The target is a STAS domain-containing protein from Chloroflexota.

Target sequence: MGIEITIEQLNENVAVMRIKGAIDASNFIEVVDRARETYNNPARNLILDLSEVPSLSTTGQVAIHKIALIYSGVPQEVEANENPDFTHSSNARKHVKLLNPQPDVDKALEKAGLKLFFKVFTDLESAVGSF

Starting minibinder: MRRLSKRQIRRAIREVRRAYGRRGRSPPFRLYAAVLLESPSPETGLAIIAYASPEGKLLARRFRRALERVAAAD

The predicted pose of the binder on its target:
């Protein structure tokens, strides 16, 4: 049904976005919008707490990837050269960390190759310290 | 009104992937291709892909062209 999103500013540089509920096509835009609103207001680094996310659809994975792009500061006016370059997203790992994905969600992220873009933590203080 | 089967959608994806070379095997490409296959309609999938990133917007245009070619051939 509904998804619950709460934001906690841990300090001026790090926020935690806690998500409760499945992330899918019905709600993924809301997830992205909340993360975007939090970016540089004031935190530039985000921890996505997935501990209460029982499932993550392919569209939910698009949302997580887009959040990382937003927090990376990658220029949105990248020239349309007919050959998109997906190799320059490595900076995304720097500013967005994942916390406590449930087994099914963790498996989905691994299968999609998204763990190349995201370091996963099982401890909040470790995630905070990684920035 | 376009009634595309998953077989037709996979064919369109293969055509676009071929044009992209090694990039067609990248995790973001694979993610966007999966969105196209799993969405309730090609138009919904293309909109999600275009929303996802500037690169997704370009890729969605290429997927759309390939889908149209596949639809016209059948």
């Amino acid at each position: 049904m509904g998804i619950e999103i709460t934001i906690e500013q841990l300090n001026e540089n790090v926020a935690v976005m806690r998500i409760k509920g499945a992330i899918d096509a019905s709600n993924f835009i809301e997830v992205v919008d909340r993360a975007r609103e939090t970016y540089n207001n004031p935190a530039r680094n985000l921890i996505l707490d997935l501990s209460e996310v029982p499932s993550l659809s392919t569209t939910g994975q698009v949302a997580i990837h887009k959040i990382a792009l937003i927090y990376s500061g990658v220029p949105q006016e990248v020239e349309a050269n007919e050959n998109p370059d997906f190799t320059h997203s490595s900076n995304a790992r720097k500013h967005v960390k994942l916390l406590n994905p449930q087994p099914d969600v963790d498996k989905a992220l691994e299968k999609a190759g998204l763990k190349l873009f995201f370091k996963v933590f099982t401890d909040l203080e470790s995630a905070v310290g990684s920035f | 009104m376009r009634r595309l089967s998953k077989r037709q959608i996979r064919r369109a994806i293969r055509e676009v992937r071929r044009a992209y070379g090694r990039r067609g095997r990248s995790p973001p490409f694979r993610l966007y291709a999966a969105v196209l296959l799993e969405s309730p309609s090609p138009e919904t999938g293309l909109a999600i892909i275009a929303y996802a990133s500037p690169e997704g917007k370009l890729l969605a245009r290429r997927f759309r062209r390939a889908l149209e070619r596949v639809a016209a051939a059948d």

All structures and binding changes here are computed predictions, not laboratory measurements.

## Candidate 1: L58R

L58R brings a large improvement in predicted affinity over the starting design. In binder helix 4, L58 rests against target A80 and P84, whereas arginine only brushes these and E79, E82 and N83. A positive charge plausibly suits this acidic loop, though such light contacts do not establish the cause. This candidate becomes the current lead.

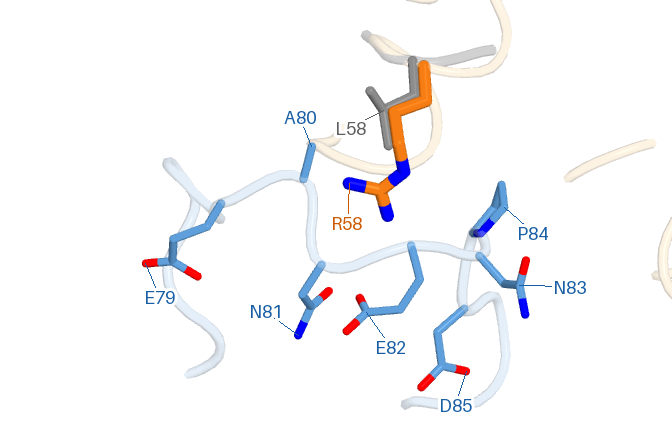
L58R, with the old side chain gray, the new one orange and target residues E79 to D85 blue. Dashes in these pictures mark polar contacts in a single prediction; the text counts only contacts that most of the models share.

## Candidate 2: P28F

It would seem that P28F leaves predicted affinity lower. In binder helix 2, both residues pack against target H65, F86 and F117. Binder Y32 gains a hydrogen bond to target H65, but binder Y51 loses target I29, so the larger ring may disturb the fit elsewhere. The lead keeps P28.

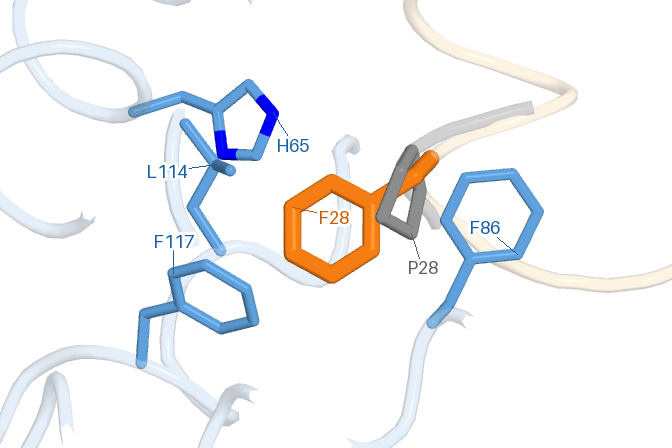
P28F beside target H65, F86, L114 and F117.

## Candidate 3: K57H

The K57H variant is predicted to bind worse than the current lead. Neither residue at this position in binder helix 4 touches the target steadily, so the contacts leave the decline unexplained. The edit is dropped.

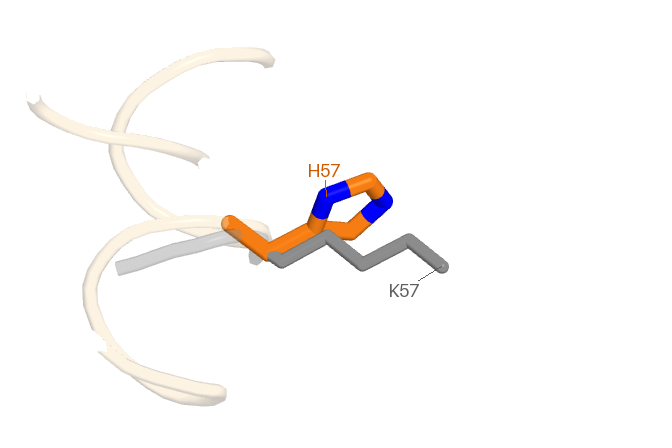
K57H, with no target residue near enough to draw.

## Candidate 4: L31M

Against the target, L31M makes for a much worse predicted binder. L31, in binder helix 2, sits against target T58, Q61 and V62. Methionine trades T58 for H65, and binder Y51 stops packing against target K66. Branched leucine, which is retained, may fit this helical surface better than a longer, flexible chain.

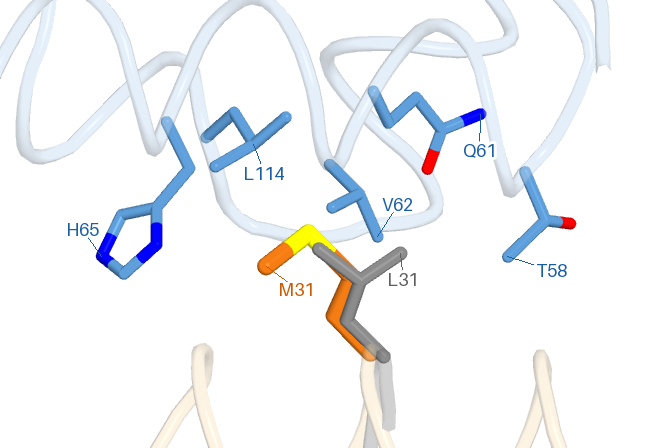
L31M among target T58, Q61, V62, H65 and L114.

## Candidate 5: Y51R

Y51R brings a steep decline in predicted affinity. In binder helix 3, Y51 lies against target F28, I29 and K66, and its backbone hydrogen bonds to K66. With arginine, the binder cannot be placed reliably. A charged group probably suits this largely hydrophobic patch poorly, and Y51 stays.

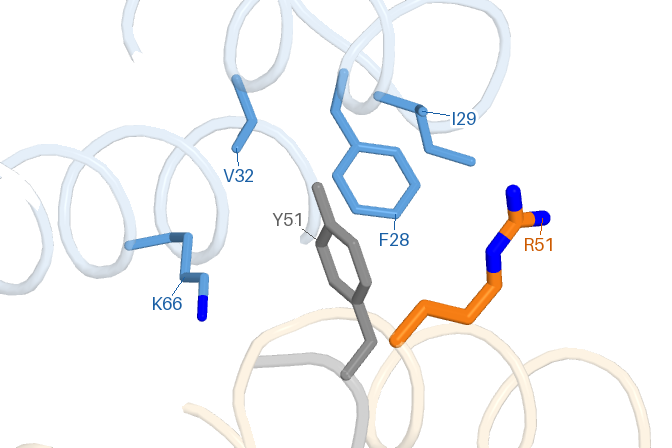
Y51R with target F28, I29, V32 and K66.

## Candidate 6: G21R

G21R appears to leave modelled affinity far lower. This binder loop position has no lasting target contact before or after, and binder P27 and R58 actually gain packing against target L116 and P84, respectively. The contacts do not explain the loss, though the loop may need glycine's backbone freedom. G21 is kept.

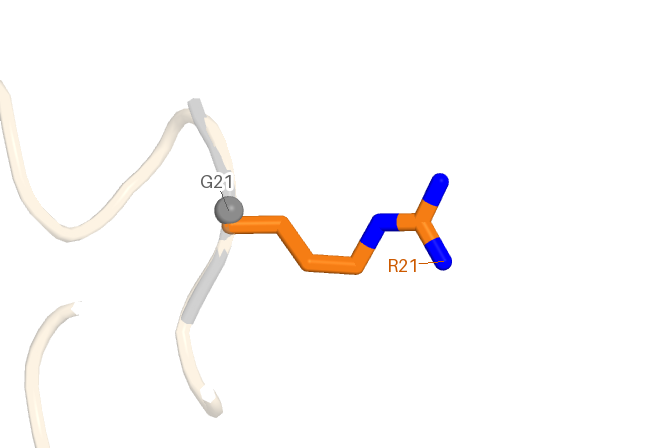
G21R, with no target residue within drawing range.

## Candidate 7: Y51E

For the Y51E variant, the interface is expected to bind far worse. Tyrosine's packing against target F28, I29 and K66 gives way to an uncertain binding arrangement. Glutamate could in principle pair with K66, but it presumably cannot replace the ring's broad nonpolar face. The current lead stands.

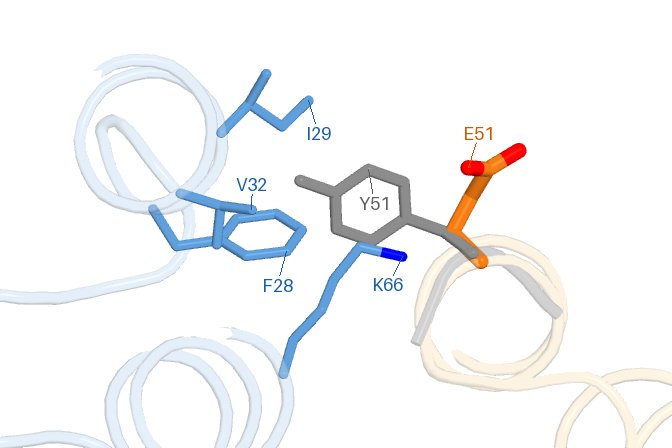
Y51E beside target F28, I29, V32 and K66.

## Candidate 8: Y51A

Y51A makes for a far weaker binder in the prediction, and no dependable pose emerges. Alanine adds no charge but removes the ring that covers target F28 and I29, suggesting that lost packing is costly in itself. The edit is set aside.

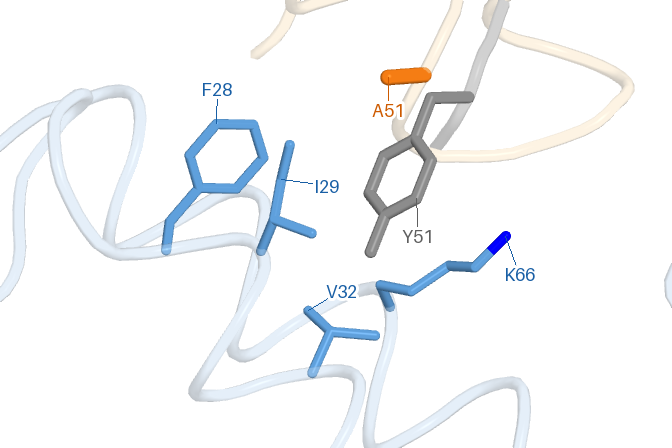
Y51A near target F28, I29, V32 and K66.

## Candidate 9: A52F

With A52F, computed affinity falls far below that of the current lead. The backbone of A52, in binder helix 3, hydrogen bonds to target K66, while the variant has no well-defined placement. So close an approach probably leaves little room for a ring. Alanine remains.

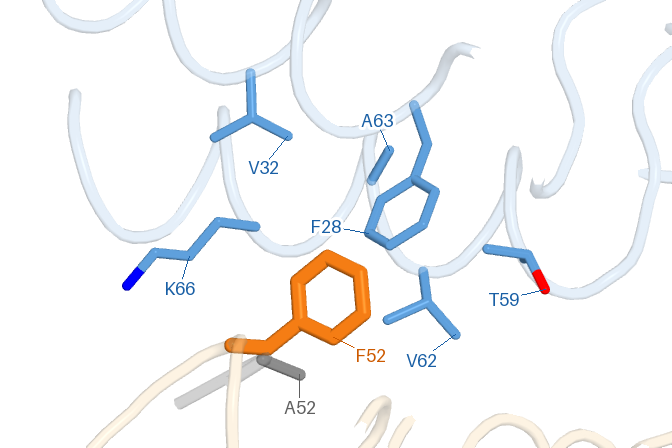
A52F among target F28, V32, T59, V62, A63 and K66.

## Candidate 10: R30E

It would seem that R30E leaves predicted affinity much lower. R30, in binder helix 2, donates a hydrogen bond to the backbone of target K111, which glutamate cannot do. E30 finds no steady partner, the binder shifts, and its E55 loses target P84. R30 likely anchors this edge of the interface and is retained.

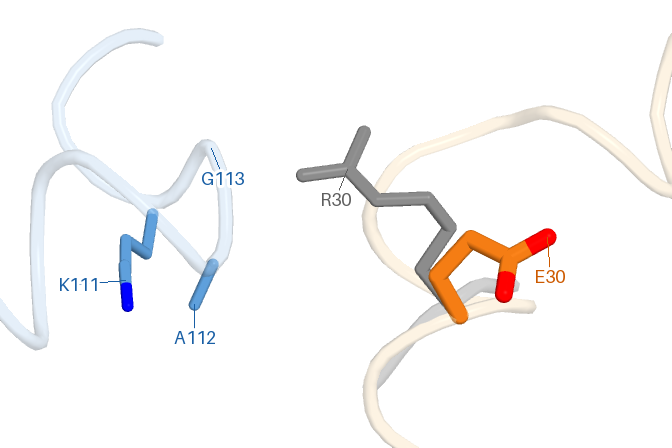
R30E with target K111, A112 and G113.

## Candidate 11: A52T

The A52T variant is modelled as binding far worse. Where binder A52 offers its backbone to target K66, threonine leaves the complex unresolved. Even a modest branched side chain may crowd this site or strain the helix. The lead is unchanged.

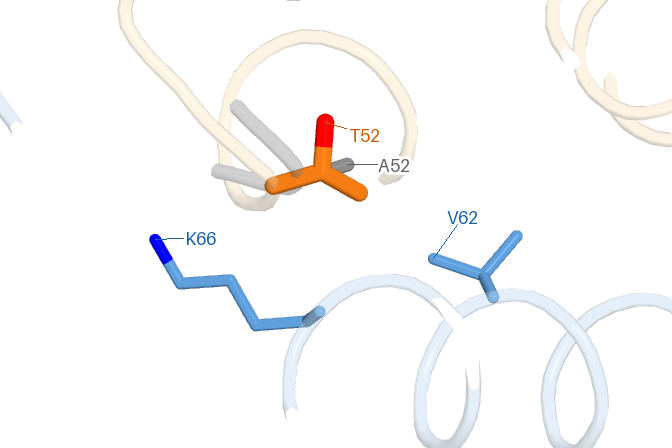
A52T beside target V62 and K66.

## Candidate 12: Y51I

Against the target, Y51I makes for a much poorer predicted binder, with no trustworthy pose. Hydrophobicity alone thus seems insufficient at binder position 51: the patch around target F28 and I29 apparently favors tyrosine's reach and flat shape. Y51 is kept.

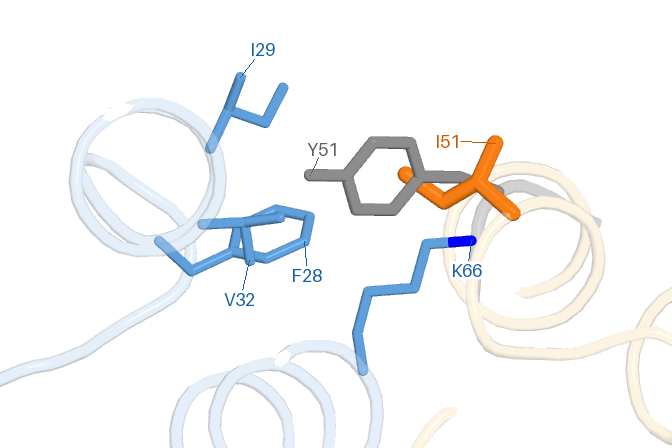
Y51I with target F28, I29, V32 and K66.

## Candidate 13: A47D

A47D gives an improvement in predicted affinity over the current lead. Neither residue at this site in binder helix 3 holds a target contact, so the effect appears indirect. In helix 4, binder P54 exchanges target Q76 for V74 and gains a backbone-to-backbone hydrogen bond with target A80, while binder K57 now meets target E77. How aspartate brings this about is unclear. The current lead now carries L58R and A47D.

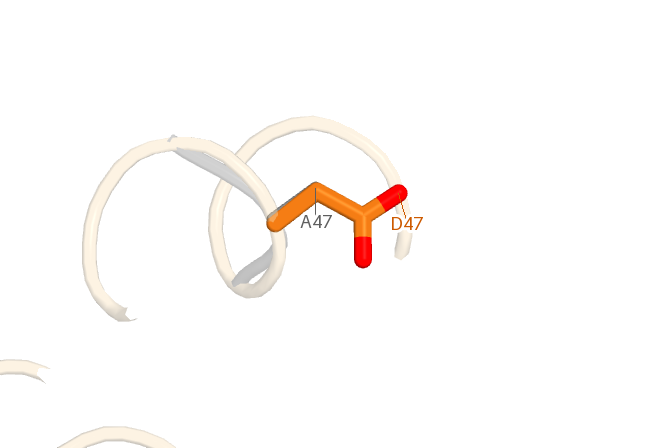
A47D, with no target residue close enough to show.

## Candidate 14: P28T

P28T seems to leave computed affinity far lower. Binder P28 touches target H65, F86 and F117, but threonine keeps only F86. Binder P54 also loses target V74, E79 and its hydrogen bond to A80. Taken with P28F, this suggests that proline's compact, rigid ring suits the aromatic cluster. P28 stays.

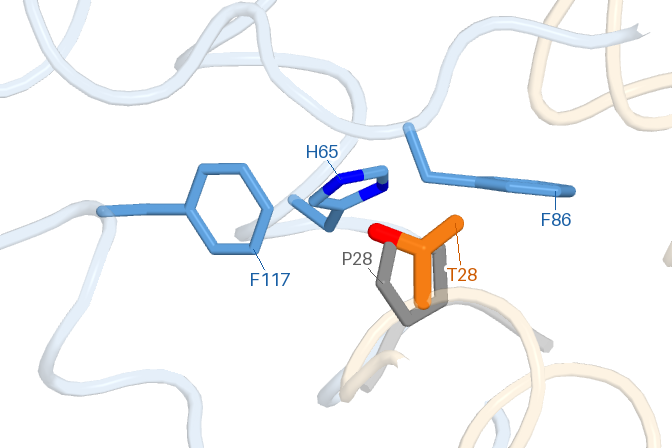
P28T among target H65, F86 and F117.

## Candidate 15: E38S

For the E38S variant, predicted binding is much worse. E38, in binder helix 2, hydrogen bonds to target T58, which serine merely grazes, probably because it is too short. Other contacts rearrange, and binder R30 loses its hydrogen bond to the backbone of target A112. The edit is discarded.

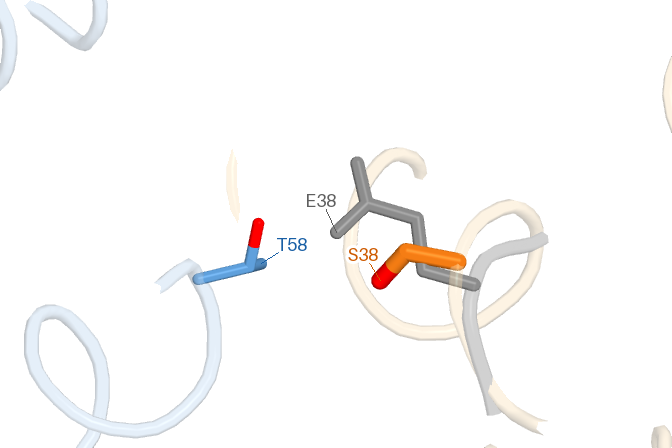
E38S beside target T58.

## Candidate 16: K57M

K57M makes for a far worse modelled binder. In the current lead, binder K57 hydrogen bonds to the backbone of target Q76 and lies along E77, V78 and E79. Methionine sustains none of this, suggesting that lysine's charged tip helps hold the acidic loop. Lysine is retained.

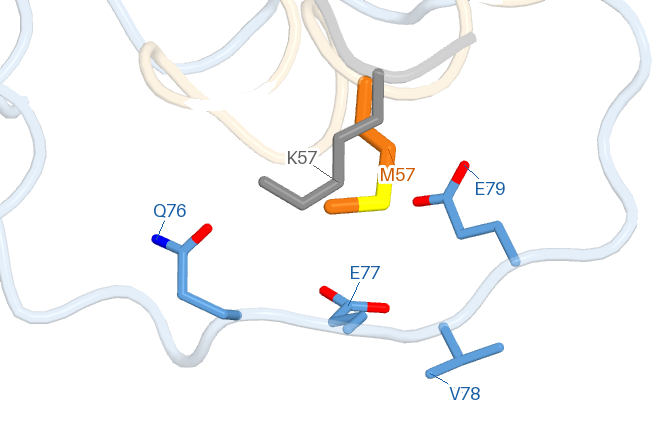
K57M alongside target Q76, E77, V78 and E79.

## Candidate 17: P54Y

P54Y brings a large decline in expected affinity. In binder helix 4, P54 nestles against target V74, V78, E79 and A80, with a backbone hydrogen bond to A80. Tyrosine keeps only V78 and E79, and binder Y20 and Y32 lose target F86. Its bulk may hold the backbones apart. The lead keeps P54.

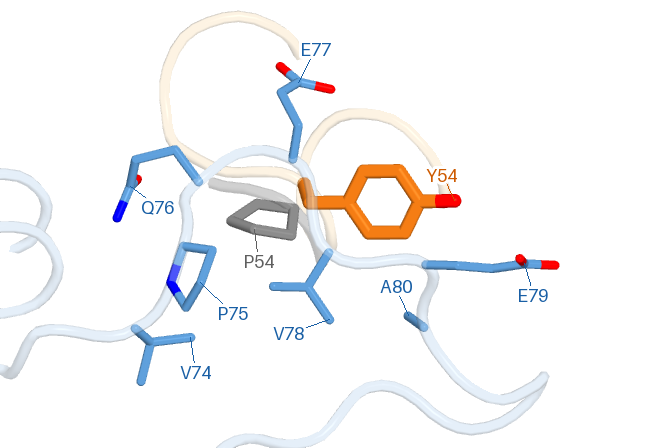
P54Y with target residues V74 to A80.

## What the target wants

The best design is candidate 13, which combines A47D and L58R and is predicted to bind far better than the start.

Final sequence: MRRLSKRQIRRAIREVRRAYGRRGRSPPFRLYAAVLLESPSPETGLDIIAYASPEGKRLARRFRRALERVAAAD

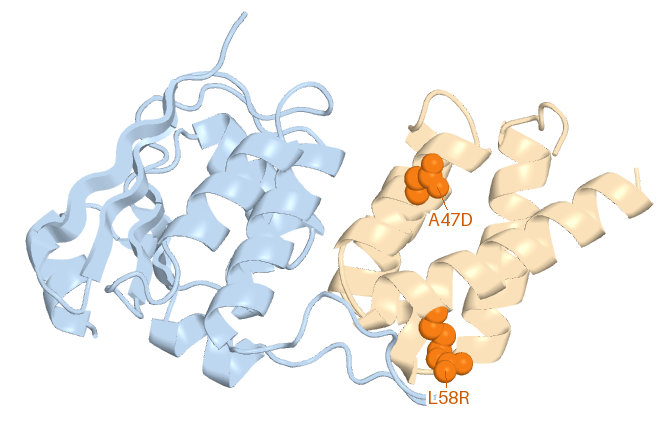
The final complex, with the target pale blue, the binder pale orange and the side chains of binder D47 and R58 as orange spheres.

On the target's helices, the predictions favor closely fitted side chains: aromatic Y51 over target F28 and I29, small A52 beside it, branched L31 against target Q61 and V62, and compact P28 at target H65 and F117, next to loop residue F86. Long polar side chains complete this face, with binder E38 reaching target T58 and binder R30 reaching the target backbone.

Along the target's acidic loop, they favor proline at binder position 54 and positive charge at 57 and 58. In the final model, R58 forms salt bridges with target E79 and E82, joined by binder R61 and R62, which are not varied here. Aspartate is preferred to alanine at binder position 47 despite making no steady contact.

The predictions argue against removing the binder's Y51 ring, enlarging A52, replacing P28, L31 or P54, shortening E38, or giving up the positive charge of R30 or K57. Even a position without steady target contacts, such as binder G21, should not be assumed free to change.